# Designing a minibinder against a Shewanella CopG-family protein

Our target was a CopG-family ribbon-helix-helix protein from Shewanella.

Target sequence: MMKKAELLKTEHMVQQIWLKNQISKINFSTGKNFLNSEVALRAWDKLDSGLVIREADLEHYISVHLSEQGIKKLVTTLRVHKKRSGKDLLQVEITDASRRRLSQIAKISGKTKKEIIDYLILNADLSEFEPIE

Starting binder: MRIELYIFRNDDDEVMAMVTVEGDISGLSRDELRERYRDALAAREVIRRILREFGVSDEELRFYLRGLDRFIDELRRRLSS

Structure prediction before any mutation:
Amino acid sequence: MMKKAELLKTEHMVQQIWLKNQISKINFSTGKNFLNSEVALRAWDKLDSGLVIREADLEHYISVHLSEQGIKKLVTTLRVHKKRSGKDLLQVEITDASRRRLSQIAKISGKTKKEIIDYLILNADLSEFEPIE
Amino acid sequence: MRIELYIFRNDDDEVMAMVTVEGDISGLSRDELRERYRDALAAREVIRRILREFGVSDEELRFYLRGLDRFIDELRRRLSS
Repeated sequence: MMKKAELLKTEHMVQQIWLKNQISKINFSTGKNFLNSEVALRAWDKLDSGLVIREADLEHYISVHLSEQGIKKLVTTLRVHKKRSGKDLLQVEITDASRRRLSQIAKISGKTKKEIIDYLILNADLSEFEPIE
Repeated sequence: MRIELYIFRNDDDEVMAMVTVEGDISGLSRDELRERYRDALAAREVIRRILREFGVSDEELRFYLRGLDRFIDELRRRLSS
């Protein structure tokens, strides 16, 4: 079993996703997870540029702004994620290549882009994927 | 330019999301900026539809898209200057 301090240095992407969610509800249900919700919200707004946050910056934010309760909730999230072996996280890259491939699939299949997206969402709901080379 | 969508199910099985954007747009020509802008708008629409299918509320969606929307606004600003 990993110690709290060791666990907080892992899976920074999961930590960022979790923090973004907690901030989105900070005025309704998650305020107790922060030492000062107004300060935490303003600091998050400056930090969250739409980029993957640097690990050190994320660790600093957590150390300064999360309450003891917030740290405990984050650690629980990370322990469950580790127990689930990463099956609880889906990453979908949407870039120029993905857009072109969607157009190619649509042309070959005769399906609309909407139909293909609906199909992909249905498959993304599975806990595992069939391998594609 | 890389736009990614992350969907995470926490310990309470609540669905959480994040949208990230990577890519340096400094030094791009107007044609390159125009292409990036078009692609970012298309990616935004795809992401919106995926998130709605996972049950993300309209309020949460606006929050998750905020970073991507800032990126799109910056592209628009550069194309207008």

Every structure and binding effect you will meet here was calculated, and none was measured.

## Step 1

Swapping isoleucine 3 to arginine, tyrosine 6 to arginine and methionine 18 to histidine made for a far worse predicted binder, with no reliable placement. Binder strand residues Tyr6 and Met18 had both rested on target Met13 and Ile17, a greasy patch that probably disfavored polar replacements.

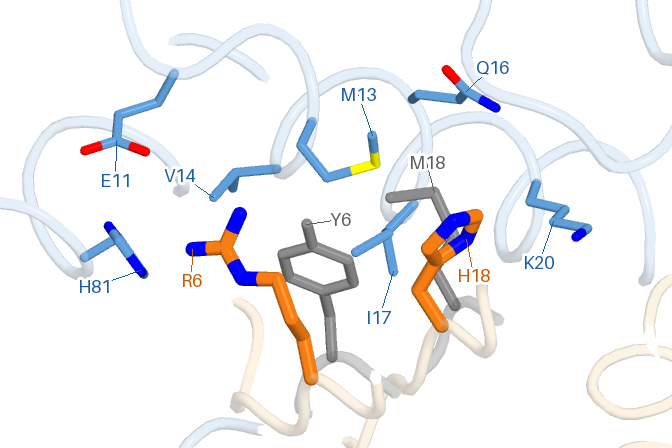
Tyrosine 6 to arginine and methionine 18 to histidine near target Met13 and Ile17, with old side chains gray, new ones orange and target residues blue. These views use one predicted model apiece and draw its polar contacts as dashes; the text goes by what most predictions agree on, which may be fewer bonds.

## Step 2

Changing glutamate 4 to arginine, methionine 16 to threonine and threonine 20 to alanine appeared highly detrimental to predicted binding, leaving the pose uncertain. On the binder's second strand, Met16 had leaned against target Trp18 and Asn21, which a short threonine might not reach.

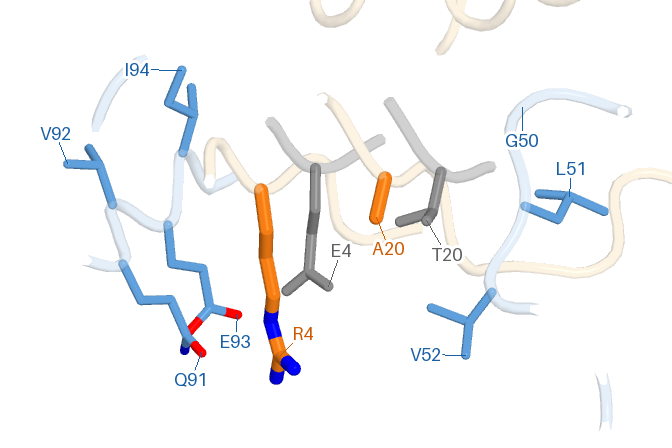
Glutamate 4 to arginine and threonine 20 to alanine, with target Glu93 and Leu51.

## Step 3

We computed leucine 5 to tryptophan, tyrosine 6 to proline and phenylalanine 63 to arginine against the incumbent, our best design so far, and the outcome was strongly negative. No dependable complex emerged. Binder Leu5 had paired its backbone with target Val92, and a proline next door could have distorted that strand.

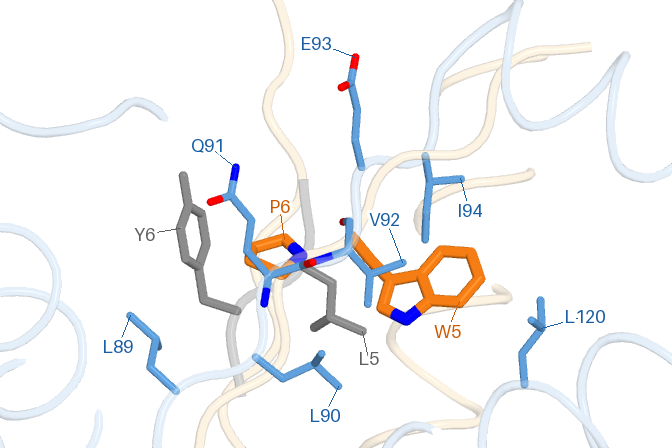
Tyrosine 6 to proline and leucine 5 to tryptophan, overlaid on the incumbent's pose beside target Gln91 and Val92.

## Step 4

Swapping glutamate 14 to aspartate, methionine 18 to glutamate and valine 19 to isoleucine sharply weakened predicted binding and left the docking unresolved. Shortening binder Glu14 may have strained its salt bridge to target Lys25, while Glu18 would bring charge toward the target's hydrophobic Ile17.

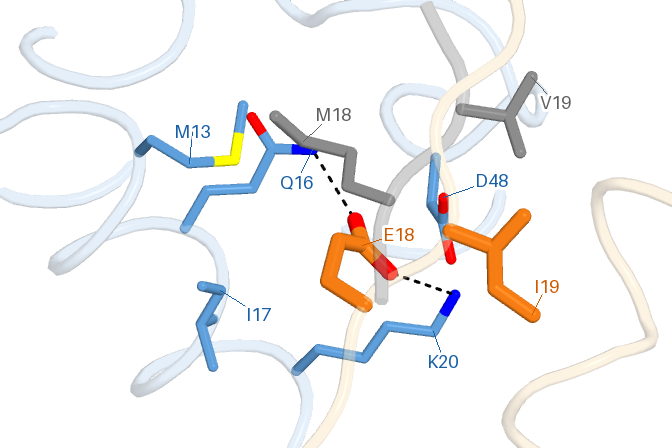
Methionine 18 to glutamate and valine 19 to isoleucine, with target Ile17 and Lys20.

## Step 5

Changing arginine 9 to glycine, aspartate 39 to threonine and glutamate 60 to valine made for a much poorer predicted binder, without a settled pose. The backbone of binder Arg9 had hydrogen-bonded to target Arg84 and Asp88. Glycine can make those bonds too, but its flexibility perhaps loosened the strand.

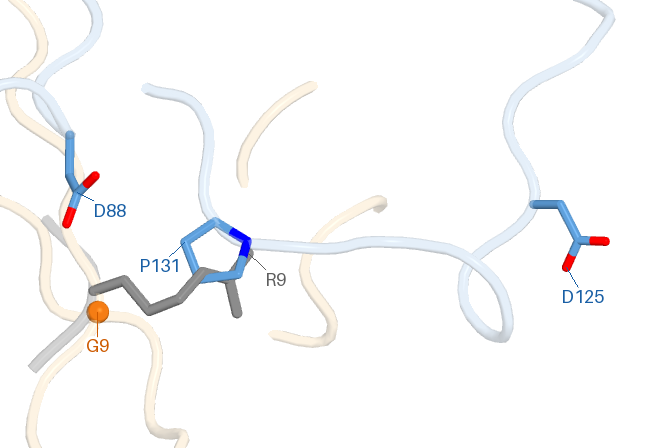
Arginine 9 to glycine, with target Asp88 and Pro131.

## Step 6

Swapping methionine 1 to tyrosine, alanine 17 to isoleucine and valine 21 to glutamine appeared inconsequential for predicted binding, so the incumbent stayed. Binder Gln21 added hydrogen bonds to the target's loop at Ser49 and Gly50. Meanwhile, binder Arg2 lost its salt bridge to target Glu93, and gains and losses may have canceled.

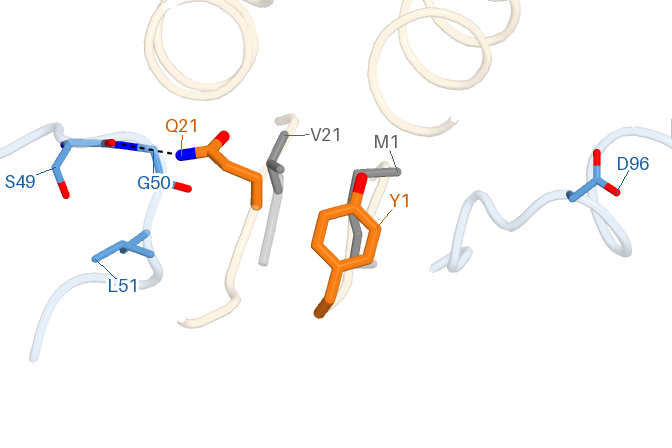
Valine 21 to glutamine and methionine 1 to tyrosine, with target Ser49, Gly50 and Asp96.

## Step 7

For glutamate 4 to glutamine, alanine 42 to leucine and phenylalanine 54 to isoleucine, the computed outcome was essentially flat, and we kept the incumbent. Binder Gln4 removed a like-charge encounter with target Glu93. That relief was possibly offset by losing the hydrogen bond to target Gln91 and binder Phe54's contact with target Ile121.

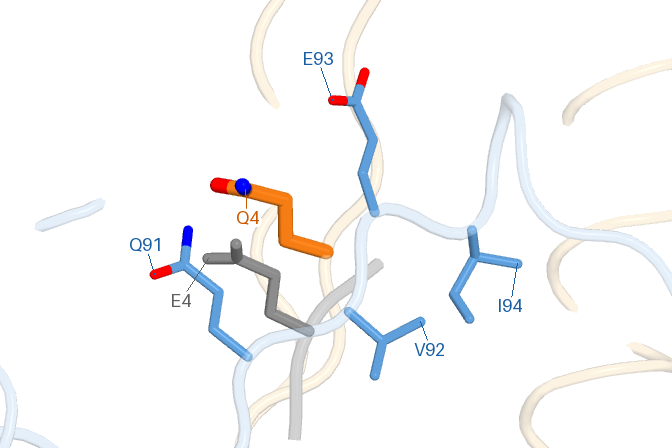
Glutamate 4 to glutamine, with target Gln91 and Glu93.

## Step 8

Changing glutamate 4 to tyrosine, leucine 5 to serine and arginine 49 to glutamate greatly weakened modelled binding, and no trustworthy pose remained. Binder Arg49 had lacked a steady target partner. Serine, though, is a poorer strand former than leucine and may have undermined the pairing with target Val92.

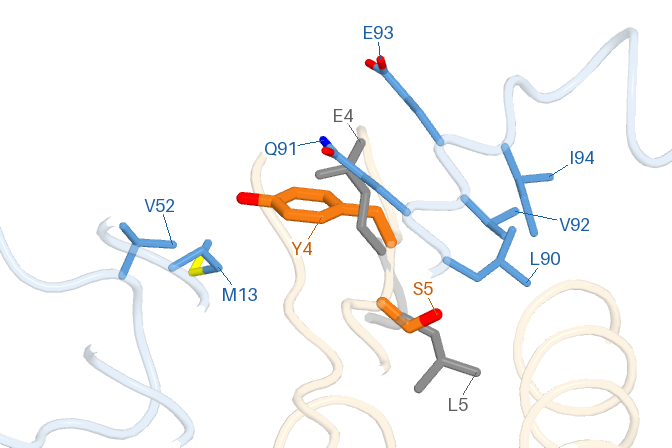
Glutamate 4 to tyrosine and leucine 5 to serine, with target Val92 and Glu93.

## Step 9

Swapping isoleucine 3 to valine, asparagine 10 to aspartate and aspartate 11 to glutamate made for a better predicted binder, our new incumbent. Positions 3 and 10 kept their backbone bonds. In the binder's loop, Asp11 had touched only target Val80, whereas the longer Glu11 also formed a salt bridge with Lys73, packed against Thr76 and hydrogen-bonded to Thr77. That reach plausibly helped, although we never tested it alone.

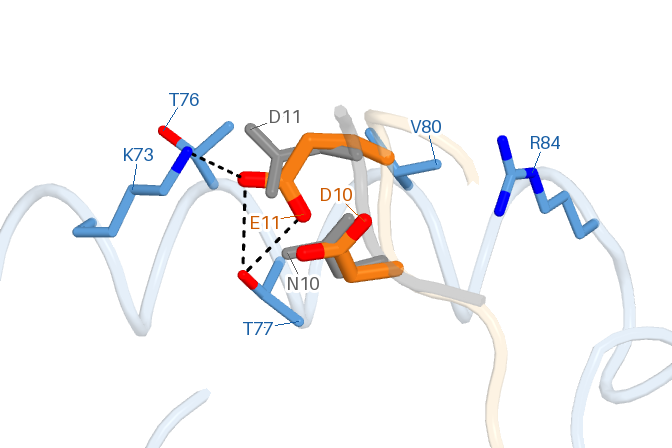
Aspartate 11 to glutamate and asparagine 10 to aspartate, with target Lys73, Thr77 and Arg84.

## Step 10

Changing tyrosine 6 to proline, methionine 16 to threonine and arginine 38 to aspartate appeared very damaging to predicted binding, with no credible docking. Proline lacks both the backbone hydrogen a strand needs and the ring that binder Tyr6 had laid against target Met13 and Ile17. Thr16 was again a suspect too.

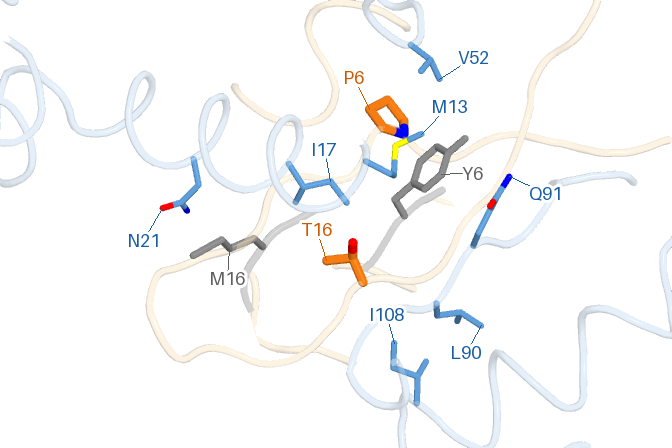
Tyrosine 6 to proline and methionine 16 to threonine, overlaid on the incumbent's pose near target Ile17 and Asn21.

## Step 11

For valine 3 to isoleucine, methionine 16 to glutamine and phenylalanine 54 to arginine, the computed outcome was heavily negative and the placement unreliable. Ile3 merely restored the starting residue. More likely, polar Gln16 suited target Trp18 poorly, or Arg54 disturbed the binder's first helix.

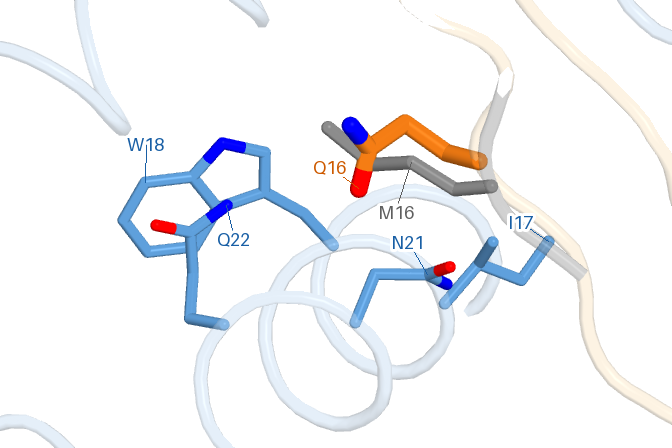
Methionine 16 to glutamine, with target Trp18 and Asn21.

## Step 12

Swapping tyrosine 6 to isoleucine, phenylalanine 8 to leucine and arginine 38 to glutamate severely weakened predicted binding, leaving no convincing complex. Binder Phe8 had nestled among target Val14, Ile17, Thr77, His81 and Leu89. Both strand replacements remained hydrophobic, so I suspect that ring size and shape mattered.

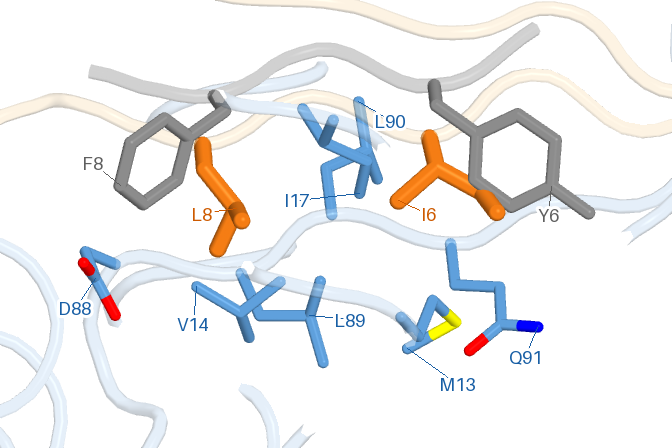
Phenylalanine 8 to leucine and tyrosine 6 to isoleucine, with target Met13, Ile17 and Leu89.

## Step 13

Changing glutamate 4 to arginine, aspartate 39 to threonine and glutamate 45 to aspartate made for a better predicted binder, which became the incumbent. Binder Arg4 formed a salt bridge with target Glu93. In the first helix, Thr39 replaced a like-charge encounter with target Asp96 with hydrogen bonds to Asp96 and Arg99, while binder Asp45 just grazed target Ile117.

You saw Arg4 in step 2 and Thr39 in step 5, so those setbacks probably came from their companion swaps.

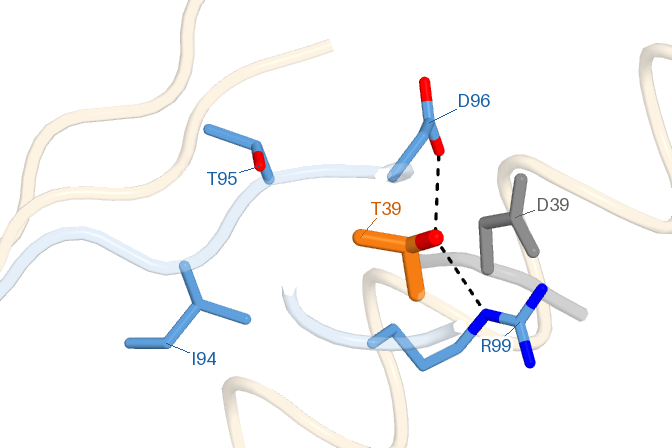
Aspartate 39 to threonine, with target Thr95, Asp96 and Arg99.

## Step 14

Swapping arginine 38 to aspartate, isoleucine 50 to leucine and leucine 61 to isoleucine appeared beneficial to predicted binding, and we carried all three forward. Binder Asp38 still touched target Arg99, now with a complementary charge. Binder Leu50 kept target Ile121 but lost Val92, and binder Ile61 had no steady partner. Elsewhere, binder Phe54 gained contact with target Leu126. These contacts did not single out a cause.

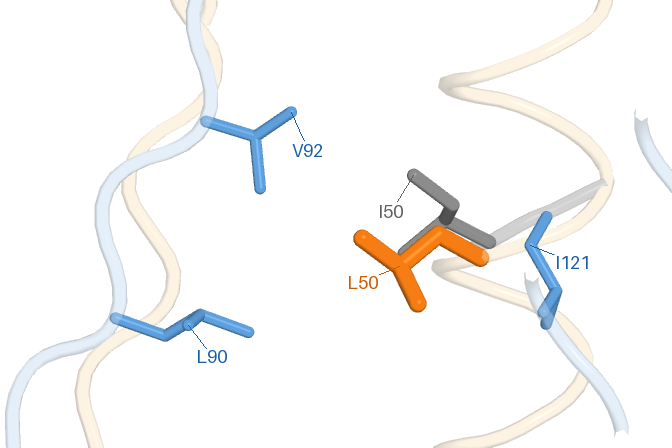
Isoleucine 50 to leucine, with target Val92 and Ile121.

## Step 15

For arginine 4 to lysine, phenylalanine 8 to isoleucine and methionine 16 to leucine, the computed outcome was negative, and the incumbent stood. Binder Lys4 lost the salt bridge to target Glu93. Binder Ile8 retained only target Ile17 and Leu89, and binder Leu16 no longer reached target Ile17. Each loss could have contributed.

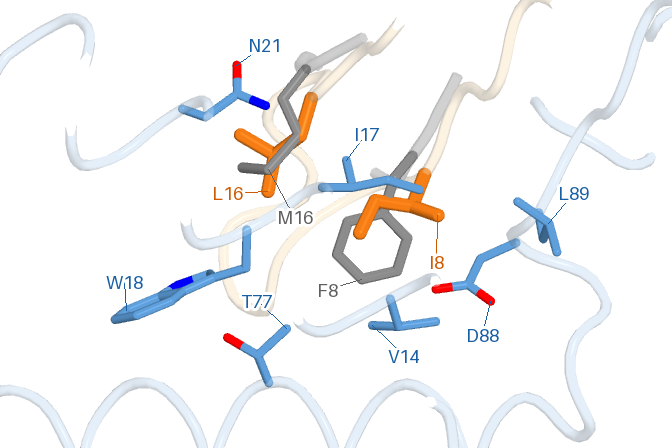
Phenylalanine 8 to isoleucine and methionine 16 to leucine, with target Ile17, Trp18 and Leu89.

## Step 16

Changing valine 3 to tyrosine, phenylalanine 8 to histidine and methionine 18 to lysine drastically weakened predicted binding and left the pose undetermined. Binder His8 and Lys18 would both bring polar groups toward target Ile17, probably a poor exchange for nonpolar packing.

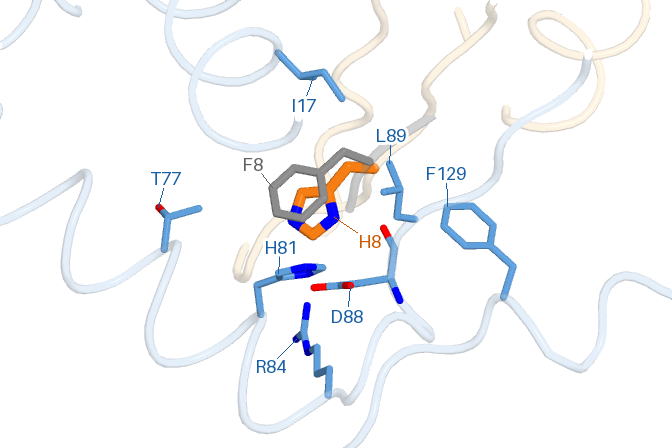
Phenylalanine 8 to histidine, overlaid on the incumbent's pose among target Ile17, His81 and Leu89.

## What this target wants

Our best design came from step 14 and combined the swaps of steps 9, 13 and 14. It was predicted to bind far better than the start, with a confidently modelled interface.

Final binder: MRVRLYIFRDEDDEVMAMVTVEGDISGLSRDELRERYDTALAARDVIRRLLREFGVSDEEIRFYLRGLDRFIDELRRRLSS

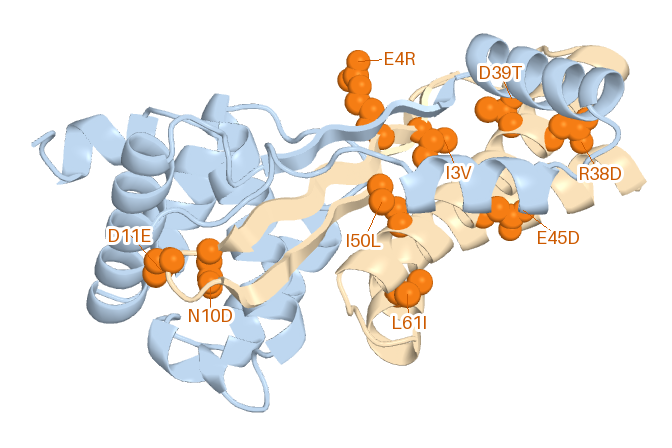
The final complex, with the target pale blue, the binder pale orange and changed side chains as orange spheres.

The predictions favored an intact first binder strand, with positions 3, 5, 7 and 9 pairing along target Ile94, Val92, Leu90 and Asp88. They favored aromatic Tyr6 and Phe8 and flexible, nonpolar Met16 and Met18 against the target helix around Ile17. Binder Val46, Leu50 and Phe54 supplied further hydrophobic packing, on target Ile117, Ile121 and Leu126 respectively.

Around that core, the predictions favored matched polar partners: binder Arg4 for target Glu93, a long acidic Glu11 for target Lys73, and neutral Thr39 beside target Asp96. They argued against proline, glycine or serine in the pairing strand, and against shrinking or adding polarity at binder positions 6, 8, 16 and 18. Because the swaps always came in groups, these preferences remained inferences.